The starting design is a 73-residue minibinder that lays two helices against a DUF6884 domain-containing protein from Methanobacterium.

Target: MKSLCIISCGKKKIWDENPEAGPVKAENLYTGSFTRKCIQYAKKSDFDSWCILSAKYGFLFPDEVVQGQYTECFHNKTSNPITLKNLFLQIKFKELDKCEKITILGGNYYTHMMKKLFSEKEVLNPLNGCKGIGHMMKKLNGLIDTASL

Starting binder: NDELDAIDKGLAFLREELHKEIDPDKDEEAEDLFDAIFSALFEALLEMAKKNPKGIPKKDLMKAYRKVMKKHQ

The predicted pose of the binder on its target:
């Protein structure tokens, strides 16, 4: 695996809309517009793989099953999100440090996080410079339109 | 590694402090503001952890917090 796309987690999960959905694959976990657009971009692009950065589970690949709802969030007052130390251990255990290129989709602090965790790798955020979620959505829509080639 | 532990402890502290002033769940503007400030705090924290990989004194975390908040007024 040479190139990996990492998608920042959304707030809205399938159990917010359907509490009885049961276990789901990570690719179906989030229902928010931004996260769904990020997944669309990742699937249309030529990345070797993509995953979601979950505040509870860390790096979730698309086929990994999530058993149910959780509240952990990197910004939530009352949550206890996964630590950078534990994310670093996952990078080693899942051999993500064999990737040459990391693409991160999300806000600036996710870029800082990925640059720290993948310190010797090329880390790019195509949404860099956006001032908020609305600007990121507009940029992402443009990237999806050109990725179809 | 000790530096990642220092960063993780600093993040938890700074997150709690920022929540005292901004509720990111209020609306989209509050979320965007929280994210901008928290990103600036995280960048400052990364630099402090390089200098203090065994742990960052709470006084230094609060000093950085107030400096960032002052810039965003």

The binder's first helix runs from target K85 and K116 to the target loop around H75. Its second covers target Y109 and H112 and reaches I133, while the connecting loop pairs with target K11. All structures and binding outcomes here are computer predictions, not measurements. Each step makes substitutions in the reference, the best binder so far.

Q: Would swapping the reference for E28Q/E43D improve predicted binding?

A: No, it is a large setback. E28 rests on target I133 and E43 on target H112. With one charge removed and the other side chain shortened, the variant finds no reliable pose, so neither effect can be traced.

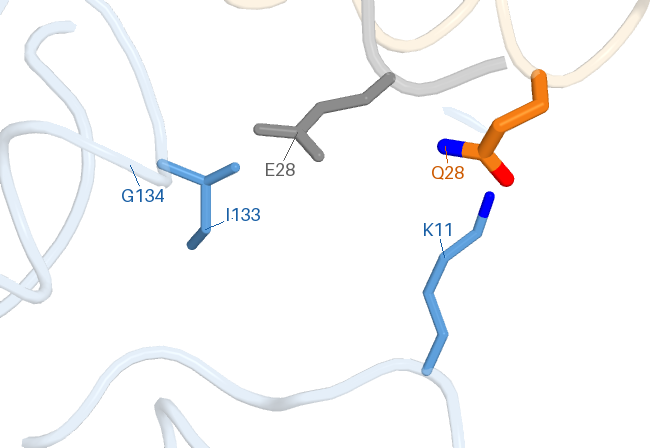
E28Q overlaid on the earlier pose near target K11, I133 and G134, with the old side chain gray, the new one orange and target residues blue. Dashes in these pictures mark polar contacts in a single prediction; some don't hold up in repeat predictions, and the text doesn't count them.

Q: True or false: A40D/F42L is predicted to outperform the reference.

A: True, and it becomes the reference. F42 spans target L84, Y109, H112 and M113; the smaller leucine keeps Y109 and H112, and binder L46 now reaches H112 too. Position 40 has no lasting contact either way. Less bulk may help the helix settle, though the two substitutions share the credit.

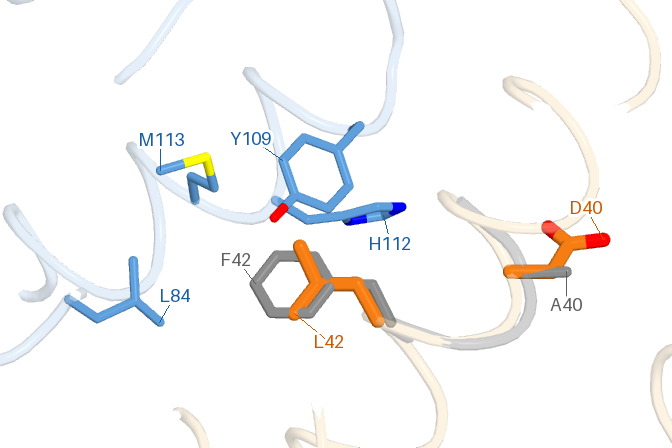
F42L and A40D with target L84, Y109, H112 and M113.

Q: Is D5Q/L42Y something I'd regret ordering?

A: Probably; predicted binding gets far worse. Glutamine gives up the salt bridge to target K85. Tyrosine adds contact with target M113, but binder S39 loses its hydrogen bond to the target Y109 backbone, perhaps because the ring shifts the helix.

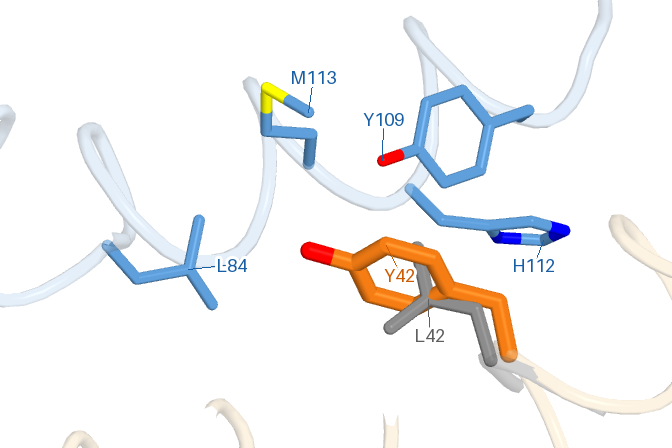
L42Y with target L84, Y109, H112 and M113.

Q: Would E31W/L42D hurt the binder's modelled grip?

A: Yes, severely, leaving no dependable pose. Tryptophan cannot form E31's salt bridge with target K11. Aspartate puts a charge where leucine lay against target Y109 and H112, probably a costly place to bury one.

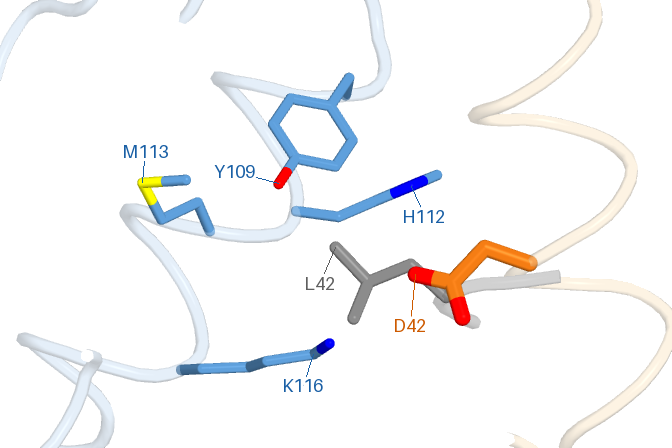
L42D with target Y109, H112, M113 and K116.

Q: Does L11P/E31D undermine what the reference does well?

A: Yes, predicted binding falls steeply and the pose is uncertain. L11 only grazes target Y109, but proline can disrupt its helix. Aspartate keeps E31's charge with less reach toward target K11. Either could be responsible.

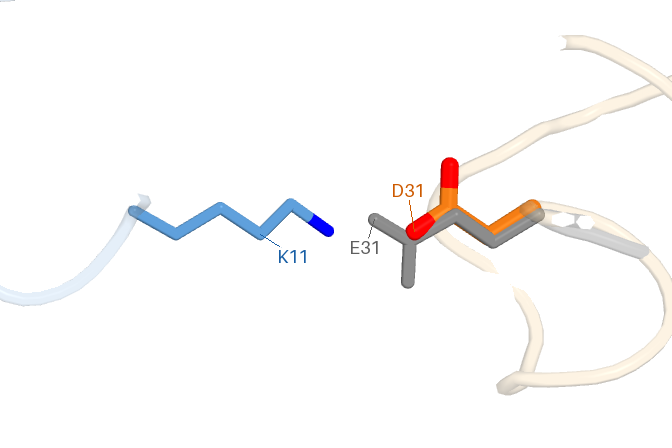
E31D overlaid on the earlier pose beside target K11.

Q: Would switching to K26E/S39D improve predicted binding?

A: No, it is a major setback, with no convincing pose. K26, in the binder's loop, has no regular target partner. S39 sits against target N108 and Y109 and bonds to the Y109 backbone, so a larger, charged residue there is the likelier problem.

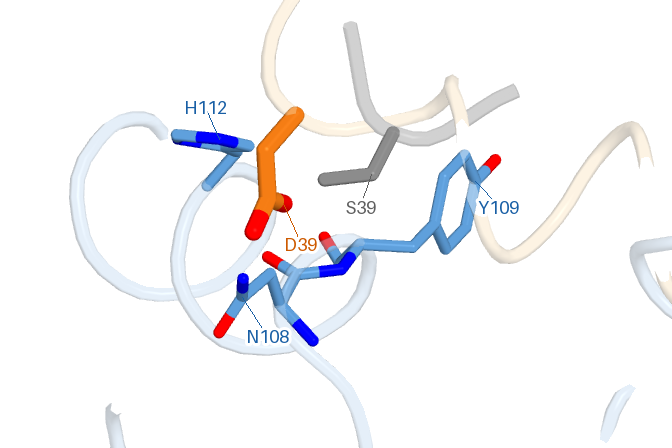
S39D overlaid on the earlier pose near target N108, Y109 and H112.

Q: True or false: E3A/F38M would beat the reference in the model.

A: False, it underperforms badly. Alanine removes the salt bridge to target K116. Methionine still touches target H75 and Y109, but a flexible chain may fit these rings less well than phenylalanine does.

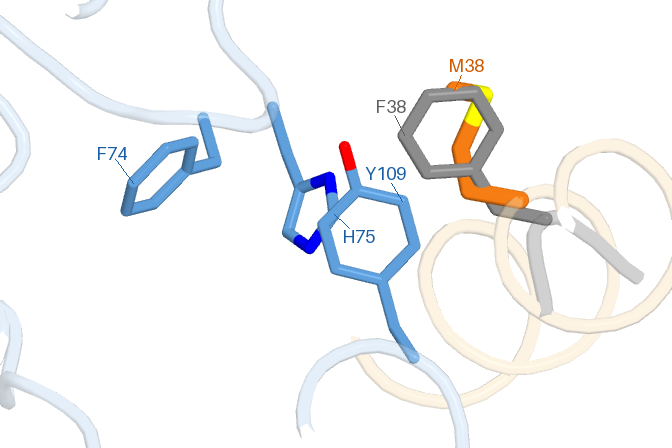
F38M with target F74, H75 and Y109.

Q: Would I regret ordering H19L/D32I?

A: Probably; predicted binding gets worse. Leucine stays against target N76 and K77 but cannot make histidine's hydrogen bonds to the backbone of H75 and K77. Position 32 trades a faint touch on target G132 and I133 for one on K131, and binder E28 leaves I133.

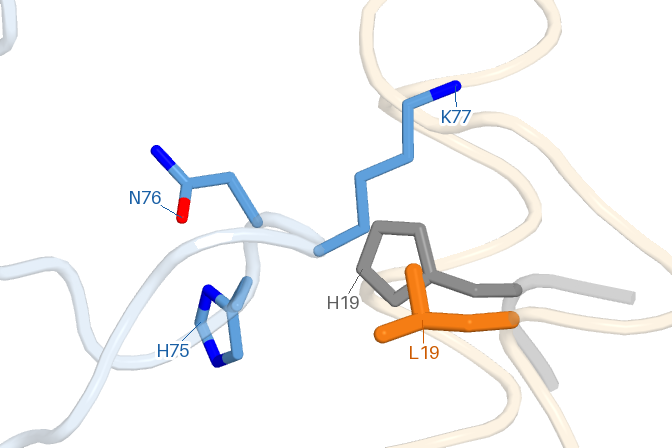
H19L with target H75, N76 and K77.

Q: Would F38L/S39D weaken the predicted hold on the target?

A: Yes, greatly. Leucine retains contact with target H75 and Y109, but D39 keeps only target N108, losing Y109 and its backbone hydrogen bond. Binder R15, E28 and L46 also shed contacts. S39D has now appeared in two heavy losses, suggesting it fits poorly.

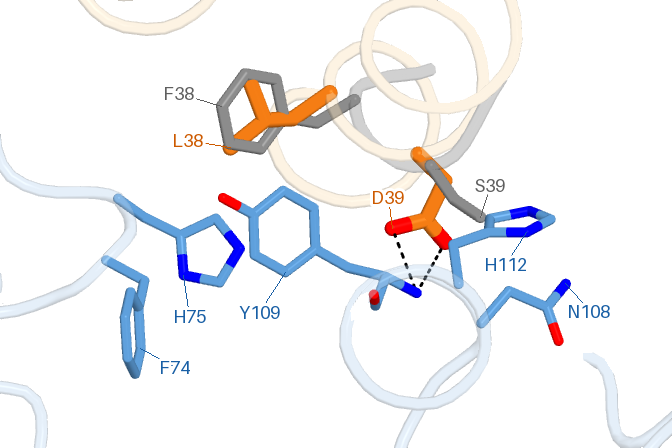
S39D and F38L with target F74, H75, N108, Y109 and H112.

Q: Does L11M/L42Y undercut the reference's predicted binding?

A: Yes, by a wide margin, and no clear pose emerges. Methionine is a mild change at a position that just brushes target Y109. Suspicion again falls on tyrosine, whose hydroxyl-bearing ring may not suit the space by target Y109 and H112.

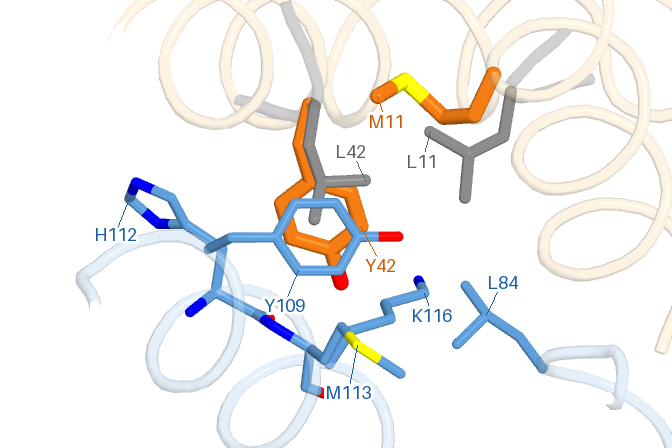
L42Y and L11M overlaid on the earlier pose near target L84, Y109, H112, M113 and K116.

Q: Would trading the reference for E28H/D35E help predicted binding?

A: No, it is a large setback. Histidine loses E28's contact with target I133. E35 touches target H75 without aspartate's hydrogen bond, so the extra carbon may misplace the acid group.

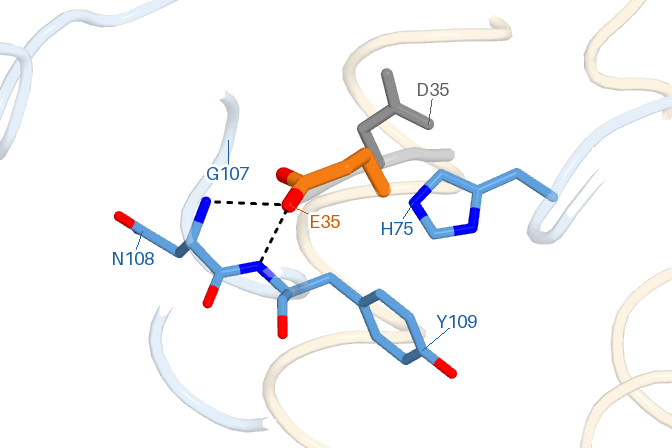
D35E with target H75, G107, N108 and Y109.

Q: True or false: E28A/F38Y is expected to bind better than the reference.

A: False, it does far worse. Alanine drops the contact with target I133, tyrosine fails to hold target H75 and Y109, and binder R15 loses its bond to the target F74 backbone. Position 38 may not accommodate an added hydroxyl.

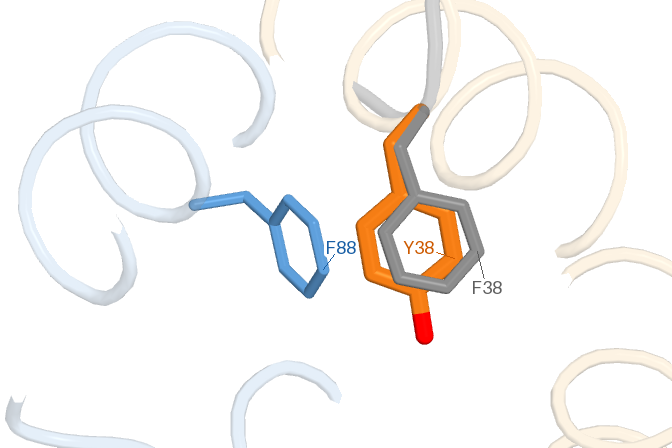
F38Y, with the old binder laid onto the new pose and target F88 drawn.

Q: Is S39G/L46I an order I'd regret?

A: No, predicted binding improves, and this is the new reference. Glycine gives up serine's hydrogen bond and only skims target Y109 and H112, while isoleucine keeps target H112 and K116. Binder L4, I7 and L42 gain contact with target L84, K116 and M113 respectively. Removing a side chain may let the helix sit closer, although neither substitution is tested alone.

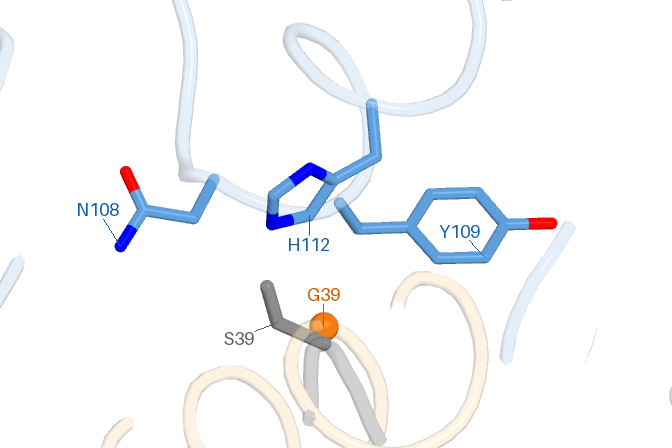
S39G with target N108, Y109 and H112.

Q: Would D5Q/E43D loosen the modelled grip?

A: No, it holds about steady, and the reference stays. The salt bridge to target K85 goes and binder I7 leaves target K116, but D43 still meets target H112. This points toward E28Q and L42Y in the earlier losses involving these substitutions, though the background has since changed.

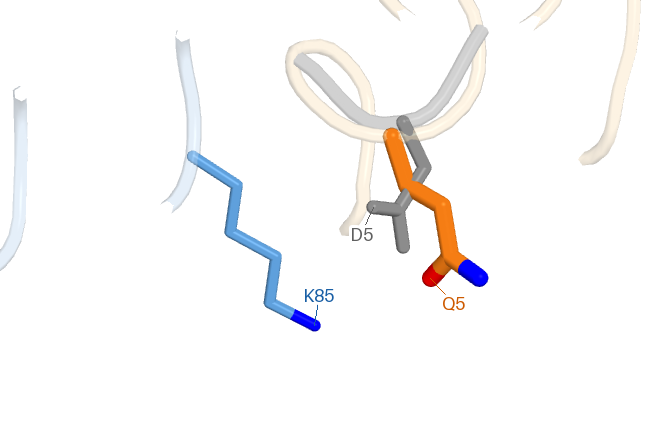
D5Q beside target K85.

Q: Does A12P/E31Y undermine the reference's predicted strengths?

A: No, it builds on them and becomes the reference. Position 31 exchanges its salt bridge with target K11 for ring packing on target H75. Binder R15 also meets H75, shifting its backbone hydrogen bonding from target F74 to N76 and S79. Proline makes no lasting contact but might adjust the helix carrying R15, so either substitution could contribute.

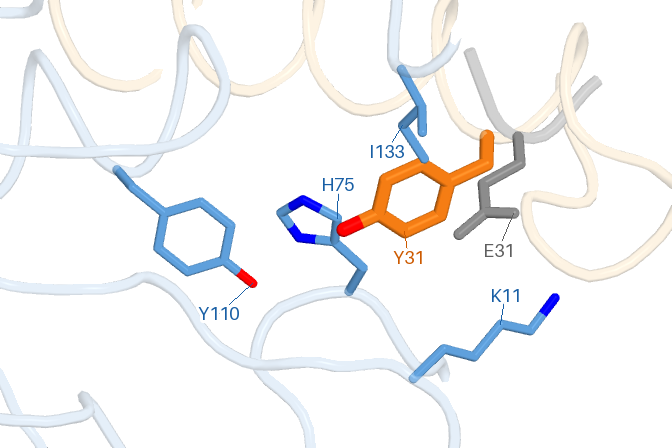
E31Y with target K11, H75, Y110 and I133.

Q: Would adopting H19Y/P24D improve predicted binding?

A: No, it is a setback. D24 gains a salt bridge with target K11, but Y19 keeps only packing on target K77, without histidine's backbone bonds. Binder R15 also loses target H75, N76 and S79. The new charge pair apparently cannot repay the looser hold on this loop.

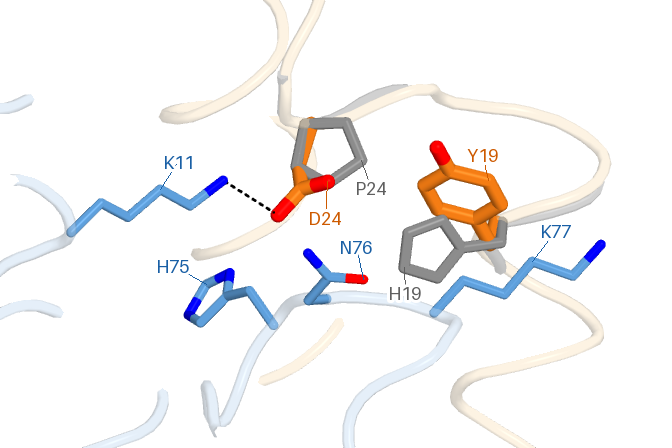
H19Y and P24D with target K11, H75, N76 and K77.

Q: True or false: D35M/F38D would outdo the reference in predicted binding.

A: False, it underperforms. Methionine touches target H75 but forfeits D35's hydrogen bonds to H75 and the N108 backbone. D38 takes up a bond to H75 and still meets target Y109, yet binder R15 loses its bonds to target N76 and S79, and binder D25 its salt bridge with target K11. The acid and the nonpolar group seem better placed as they were.

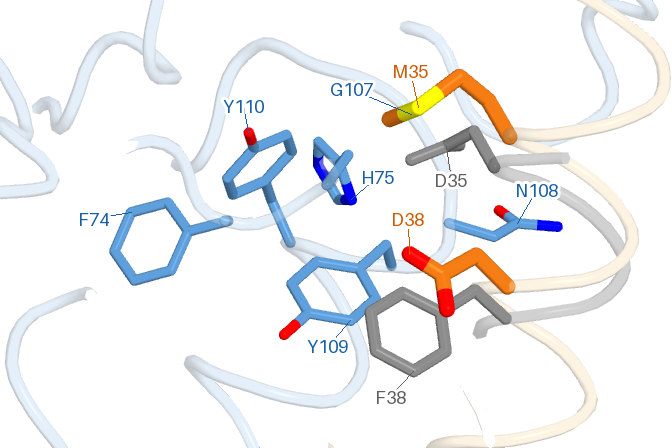
D35M and F38D with target F74, H75, G107, N108, Y109 and Y110.

Q: Might I regret ordering D32E/L42V?

A: Probably; predicted binding gets far worse. Glutamate preserves the contact with target G132 and the bond to the I133 backbone, adding packing on I133. Valine keeps target Y109 but loses H112 and M113, suggesting it is too short.

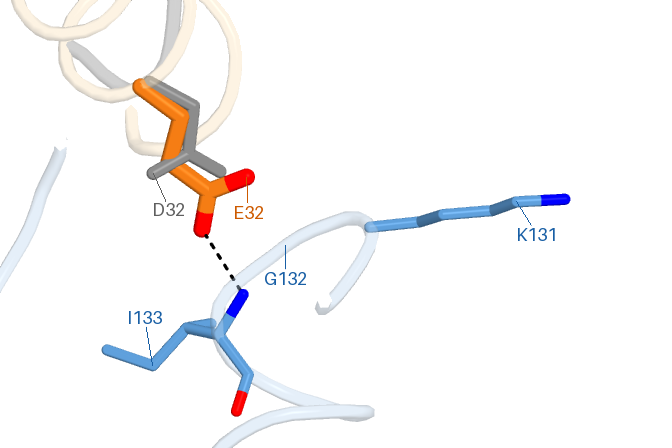
D32E with target K131, G132 and I133.

The best design overall carries A40D/F42L, S39G/L46I and A12P/E31Y. It is predicted to bind far better than the start, with a confidently modelled interface.

Final binder: NDELDAIDKGLPFLREELHKEIDPDKDEEAYDLFDAIFGDLLEALIEMAKKNPKGIPKKDLMKAYRKVMKKHQ

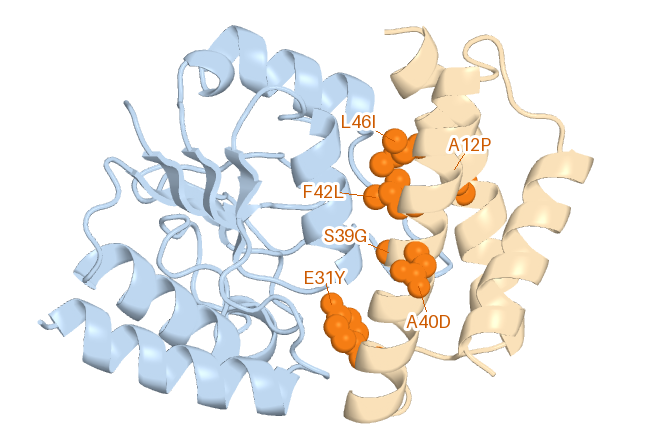
The final complex, with the target pale blue, the binder pale orange and side chains that differ from the start as orange spheres.

Because substitutions come in pairs, preferences at single positions remain inferences. Against the target's Y109, H112 and M113 patch, the predictions favor a medium-sized nonpolar residue, leucine, at binder position 42, with glycine at 39 and isoleucine at 46 nearby. Around target H75 they favor the rings of binder Y31, F34 and F38, a short acid at 35, and R15 and H19 to hydrogen-bond with the loop's backbone. In the final model, binder D40 also bonds to target N108.

At the edges, the favored design keeps binder E28 and D32 by target I133, D25 by target K11, and E3 by target K116. Binder L4 packs on target K85, F88 and K116, and binder D8 bonds to the target backbone at L84 and K85. The salt bridges from binder positions 5 and 31 appear dispensable. The predictions argue against tyrosine, aspartate or valine at 42, aspartate at 39, and replacing H19, E28, D35 or F38, since every variant doing so fares worse.